Our target is a post-transcriptional regulator from Bacillales, or possibly one domain of it. The site is a helical surface, with a largely hydrophobic patch made of W6, V10, L13, L48, V52 and L56, plus Q9, S12, S16, E19, E20, L23 and H49. We get there from these sequences.

The target: MEMHHWYAQVASLCESKAEEFGLLGYENVGPKDIWECVVSTYKQEPPLHQLVNDILSLKPNKYMNYLMVQMYKNS

The starting binder, a nanobody: QVQLQESGGGLVQAGGSLRLSCAASGSISSTILDGWYRQAPGKQREFVAISIDDFEDYAGSVKGRFTISRDNAKNTVYLQMNSLEPEDTAVYYCNVYAGFRLYWGQGTQVTVSA

This is the structural model for those sequences.
Amino acid sequence: MEMHHWYAQVASLCESKAEEFGLLGYENVGPKDIWECVVSTYKQEPPLHQLVNDILSLKPNKYMNYLMVQMYKNS
Amino acid sequence: QVQLQESGGGLVQAGGSLRLSCAASGSISSTILDGWYRQAPGKQREFVAISIDDFEDYAGSVKGRFTISRDNAKNTVYLQMNSLEPEDTAVYYCNVYAGFRLYWGQGTQVTVSA
Repeated sequence: MEMHHWYAQVASLCESKAEEFGLLGYENVGPKDIWECVVSTYKQEPPLHQLVNDILSLKPNKYMNYLMVQMYKNS
Repeated sequence: QVQLQESGGGLVQAGGSLRLSCAASGSISSTILDGWYRQAPGKQREFVAISIDDFEDYAGSVKGRFTISRDNAKNTVYLQMNSLEPEDTAVYYCNVYAGFRLYWGQGTQVTVSA
């Protein structure tokens, strides 16, 4: 599913979330990492307000689980 | 900490207009997201409007009739509602994203009579 056109509208939210994770001690998290994590869960394109909610509600443990799955797939 | 209080709700005839205000107790000049949601009795809360930086989006049922805006000098977010219909009857809630948190207001009742 291709959602690139929404990234520009929510990039500042992804930046804020990445900064939040950094302040909590989770290093090397950028806005694109937040974006990729959130959009990886969709089977169909959501409305913008749902995408916004999913970005703002993302917790570090859910992001870390996503990373573990990605590392497993690439090994 | 930010506290939000909505006002401007009330009873209005169909076709009328209302402007809802969402006054913040703390500064919101650096916030990047404002939103409005509504909940009718017995229904789930639904999206109405969102503003991210300068980009706005609306629920299809309110597009062209409702407008979200902000006045940083007054620390207030607004929802201008025109051409109101009975189906717009609900409790309206604002939210803002500040300090890595999403804050919600307590709600204001809008009732649109036929």

Numbering runs sequentially along each chain, with no antibody scheme. Every structure and every change in binding here comes from a computational model, not from measurement.

In the nanobody's CDR1, I32 rests on the target's S12 and L13, and L33 on L13 and V52. In CDR2, I50 meets the target's V52, I52 meets L13, D53 hydrogen-bonds to S12, F55 covers W6, Q9 and L48, and D57 lies against L48. In CDR3, Y97 hydrogen-bonds to the target's S16 and touches L56, while F100 spans S16, E19, E20 and L23. Framework residue F47 meets the target's H49. Each mutant is compared with its parent, the best design up to that point.

We begin in CDR2 with I50W, and predicted binding is about the same. The indole keeps isoleucine's contact with the target's V52 and reaches L48 and H49 too. Meanwhile, the binder's L33 loses V52 and its Y97 no longer packs against S16, so gains and losses may cancel. The parent stays.

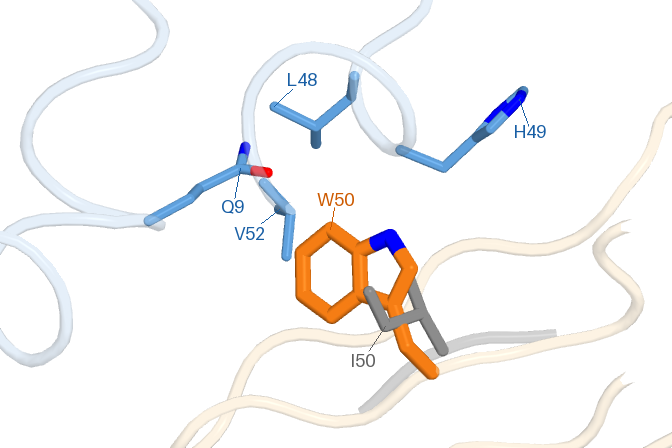
I50W beside the target's Q9, L48, H49 and V52, with the old side chain gray, the new one orange and target residues blue. Only one of the repeated predictions is pictured each time, with dashes for its possible hydrogen bonds; the text follows the consensus of the predictions, so the two can differ.

Next come I52V and F55L in CDR2, with Y97N and F100I in CDR3. Predicted binding is far weaker, and the model cannot place this mutant reliably. Every side chain shrinks, and the rings that covered the target's W6, S16 and L23 regions disappear. Lost hydrophobic surface is a plausible cause, though we cannot single out one mutation.

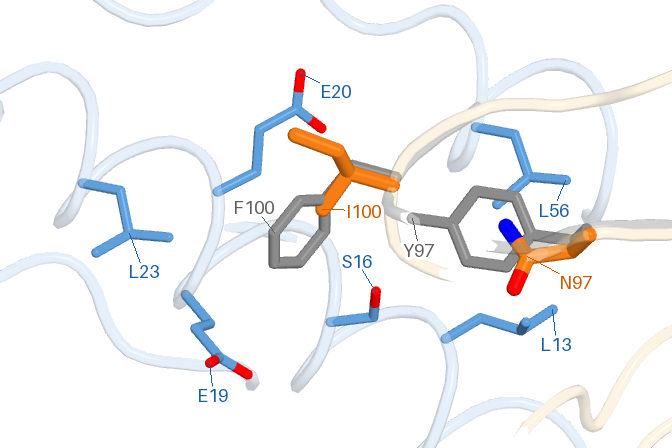
F100I and Y97N, laid onto the parent's pose, near the target's L13, S16, E19, E20, L23 and L56.

L33W, in CDR1, is expected to hurt badly. Leucine sat against the target's L13 and V52, while tryptophan yields no dependable pose. Its wide double ring may simply not fit there.

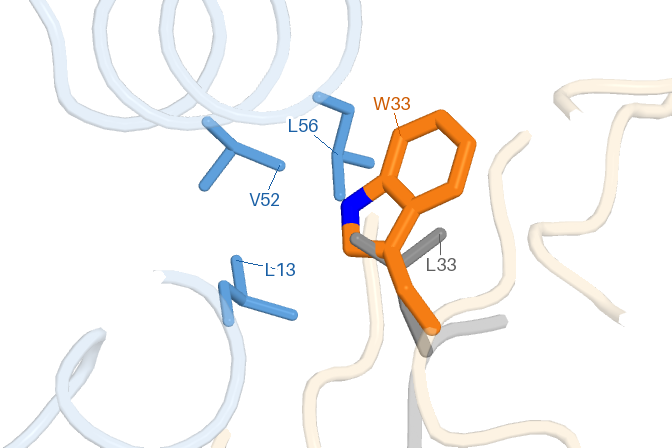
L33W with the target's L13, V52 and L56.

At the same position, L33Y is expected to help. Tyrosine keeps the target's V52 and trades L13 for L56. A narrower ring can perhaps lie along this hydrophobic surface where an indole cannot. This mutant becomes the parent.

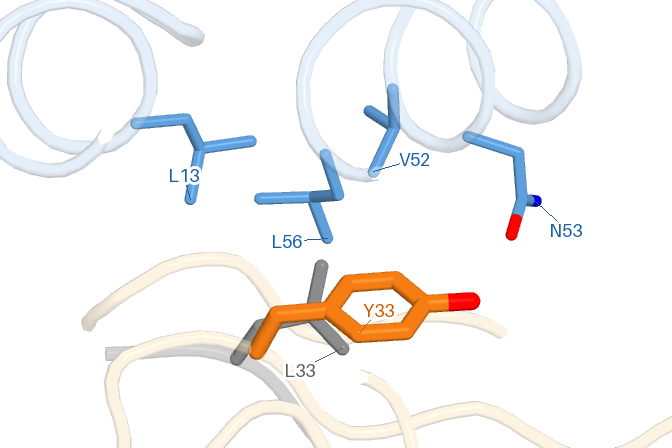
L33Y with the target's L13, V52, N53 and L56.

R101T, in CDR3, leaves predicted binding essentially unchanged. Neither residue holds a steady contact with the target, so the positive charge appears dispensable. We keep the parent.

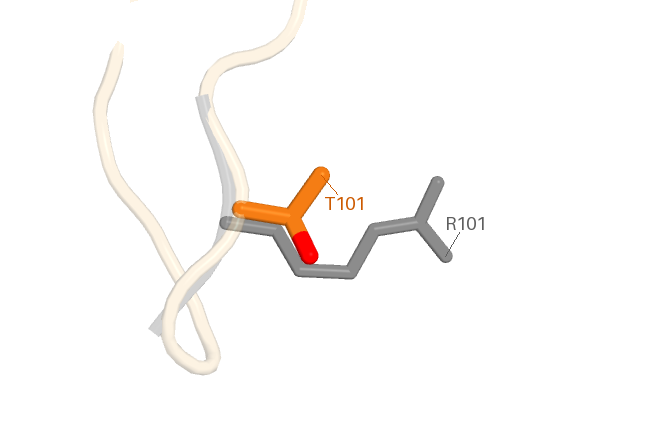
R101T, with no target residue near enough to draw.

With G99N, also in CDR3, predicted binding holds level. Glycine makes no lasting contact and neither does asparagine, so the loop seems to accept a side chain without using it. Glycine stays.

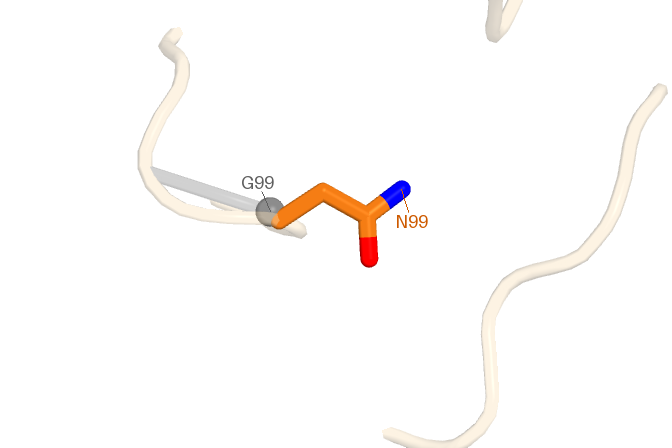
G99N, with no target residue in drawing range.

Now take I32L and Y33L in CDR1, together with D53L and D54G in CDR2. Predicted binding is stronger. L32 covers the target's S12 and L13 as isoleucine did. Position 33 returns to leucine, keeping V52 but giving up L56. L53 only grazes the target's S12, where aspartate made a hydrogen bond, and position 54 stays out of contact.

The contacts do not explain the gain. Removing two negative charges near a hydrophobic patch might contribute, but no mutant tests that separately. We can say that the design does without the S12 hydrogen bond in this setting. All four mutations go into the new parent.

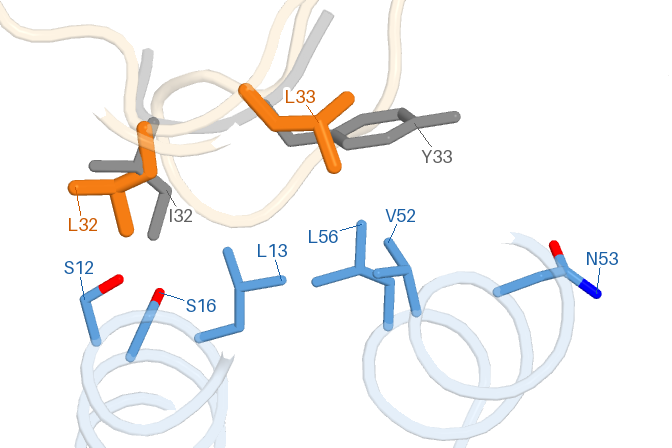
I32L and Y33L among the target's S12, L13, S16, V52, N53 and L56.

G99N returns on this parent, and is expected neither to help nor to hurt. Once again neither residue engages the target, and the mutation is left behind.

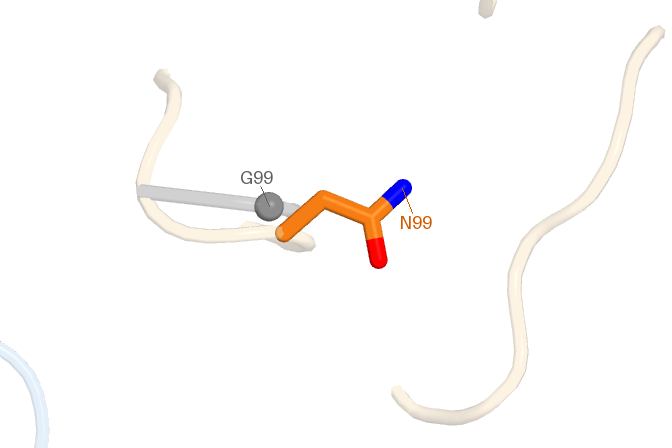
G99N in the new parent, with no target residue close enough to show.

The next mutant joins I52A, F55W and D57F in CDR2 to Y97W in CDR3. It is expected to hurt severely, and no convincing pose emerges. Alanine removes most of the side chain that met the target's L13, while larger rings replace the residues facing L48 and S16. A cavity, crowding or both could be responsible.

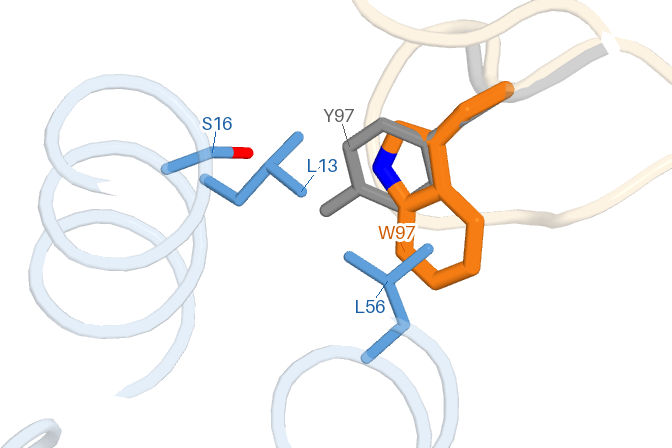
Y97W, laid onto the parent's pose, by the target's L13, S16 and L56.

What about D57F alone? Predicted binding is much weaker. The ring keeps aspartate's contact with the target's L48 and adds Q9. But the binder's L32 loses S12, L33 loses V52 and F55 loses W6. The new residue seems to disturb how both loops sit, and that could account for some of the previous mutant's trouble.

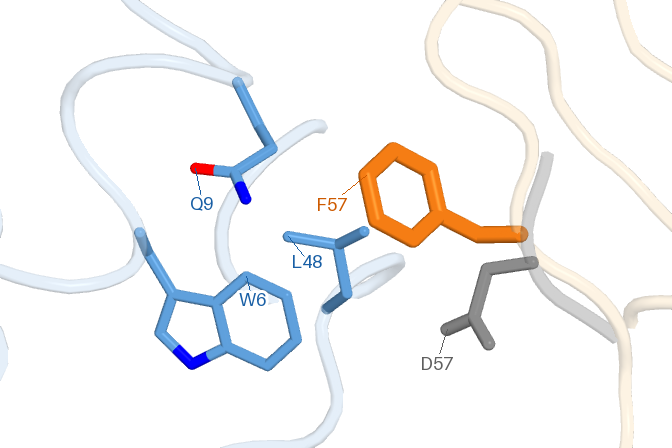
D57F next to the target's W6, Q9 and L48.

Combining L32F, I52V, D57E and Y97F, across all three loops, makes predicted binding far weaker. F32 still covers the target's S12 and L13. V52 of the binder shifts from the target's L13 to L48. E57 reaches P47, L48 and H49 on the target, hydrogen-bonding to the backbone of L48 and H49 and to the H49 side chain. F97 keeps S16 and L56 and adds L13, but has no hydroxyl to bond with S16.

Elsewhere, the binder's L33, L53 and L102 pick up the target's L13, Q9 and L56 respectively, while F100 loses E20. So a richer set of contacts need not mean stronger predicted binding. The missing S16 bond and the shift at position 52 are suspects, though neither is isolated.

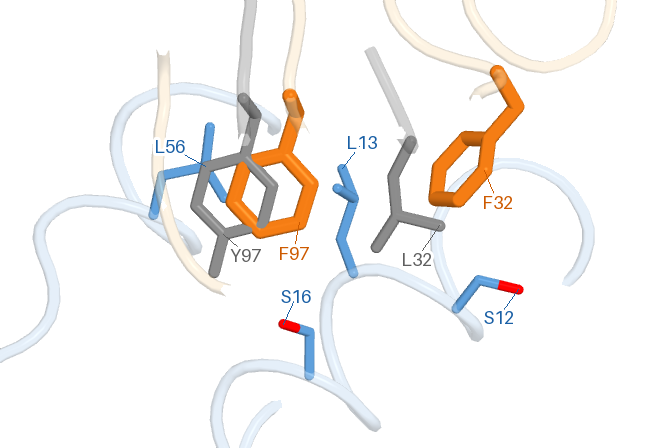
Y97F and L32F with the target's S12, L13, S16 and L56.

I52L, in CDR2, is expected to hurt a great deal. Leucine keeps the target's L13 and adds V10, and the binder's L102 gains L56, but F55 comes away from W6. Leucine and isoleucine are isomers, so this suggests that shape matters: moving the branch may unsettle F55. The parent stands.

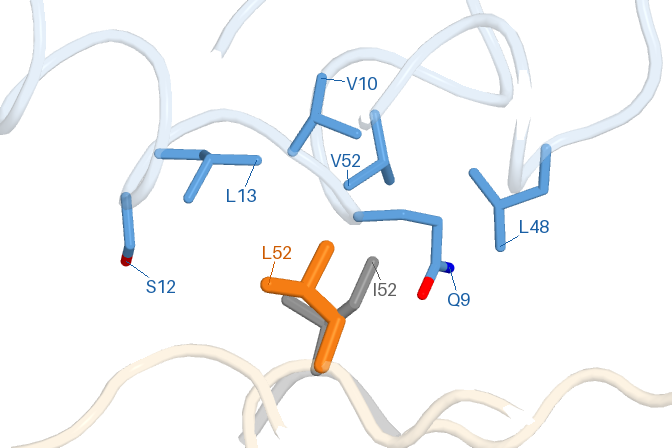
I52L amid the target's Q9, V10, S12, L13, L48 and V52.

For L33N in CDR1, with I50F, L53K and D57M in CDR2, predicted binding falls sharply, and the model finds no trustworthy arrangement. A polar amide replaces the leucine on the target's V52, a ring replaces the isoleucine beside it, a charge appears near S12, and the aspartate by L48 is gone. Any of these could contribute.

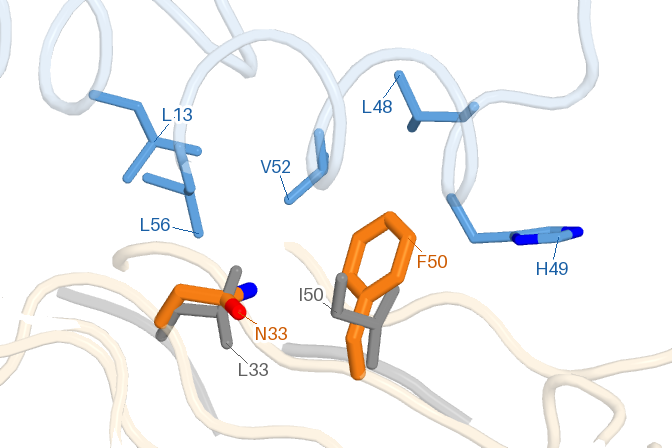
I50F and L33N near the target's L13, L48, H49, V52 and L56.

T31A, in CDR1, gives stronger predicted binding. Neither threonine nor alanine steadily touches the target, yet the binder's Y97 now packs against the target's L13. The effect looks indirect, perhaps because a smaller side chain lets the loops settle differently. We carry it forward as the parent.

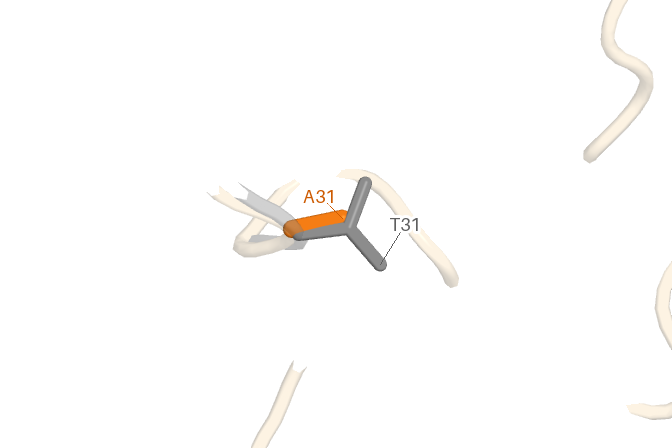
T31A, with no target residue near enough to appear.

Next door, S30G makes little difference to predicted binding. Position 30 has no stable contact before or after, and any added flexibility brings no apparent benefit. Serine stays.

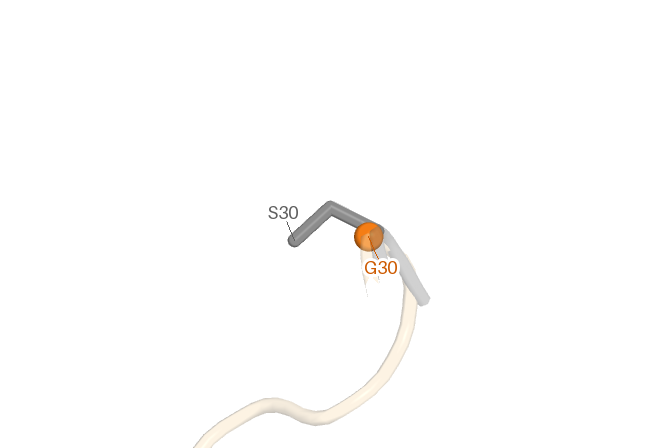
S30G, with no target residue within drawing distance.

A98I, in CDR3, is expected to be roughly neutral. Like alanine, isoleucine finds no steady partner on the target, so its extra hydrophobic surface seems to go unused. The parent is unchanged.

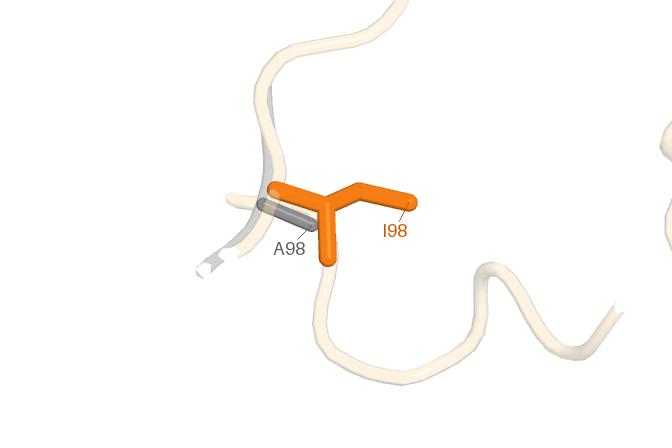
A98I, with no target residue close enough to draw.

Back in CDR2, D57L is expected to hurt heavily. Leucine touches the target's L48 just as aspartate did, but the binder's L32 loses S12, L33 loses V52 and I50 loses L48. This echoes D57F. Aspartate may help hold the binder in position in a way these hydrophobic residues cannot, although its own contact does not show how.

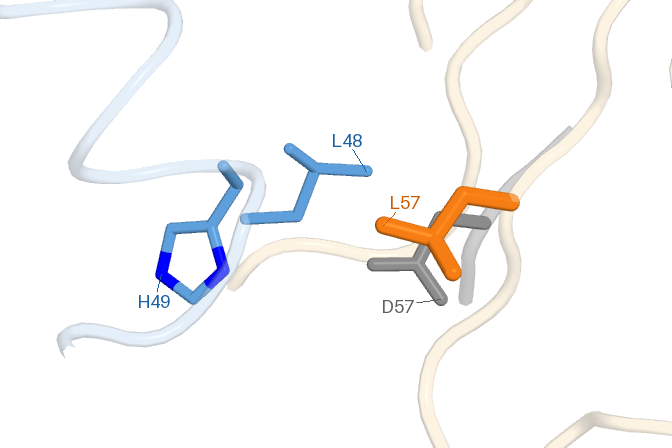
D57L beside the target's L48 and H49.

The best design overall is therefore the T31A mutant, which differs from the start by T31A, I32L, D53L and D54G. Its predicted binding is far stronger than the starting nanobody's, and the modelled interface is moderately confident.

Its sequence: QVQLQESGGGLVQAGGSLRLSCAASGSISSALLDGWYRQAPGKQREFVAISILGFEDYAGSVKGRFTISRDNAKNTVYLQMNSLEPEDTAVYYCNVYAGFRLYWGQGTQVTVSA

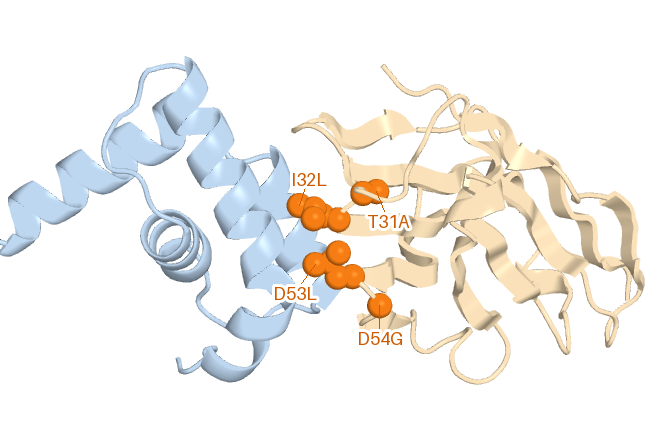
The whole final complex, with the target pale blue, the binder pale orange and side chains that differ from the start as orange spheres.

So what does this target want? The predictions favor hydrophobic side chains of the right shape. That means leucine at binder position 32 over the target's S12 and L13, leucine or tyrosine at 33 over V52, and isoleucine specifically at 52 against L13. The binder's F47 and I50 cover the target's H49, and I50 also meets L48.

The favored design keeps its aromatic residues: F55 across the target's W6, Q9 and L48, F100 across S16, E19, E20 and L23, and Y97 on L13 and L56 with its hydrogen bond to S16. These were only replaced in groups, so their individual importance is less certain. The predictions also favor aspartate at binder position 57, alanine at 31 and, as part of a combined change, giving up the aspartates at 53 and 54.

They argue against tryptophan at 33, leucine at 52, phenylalanine or leucine at 57, and shrinking several contact residues at once. The mutations tried at 30, 98, 99 and 101 offer little. Above all, judge a new contact by what happens to the rest of the interface.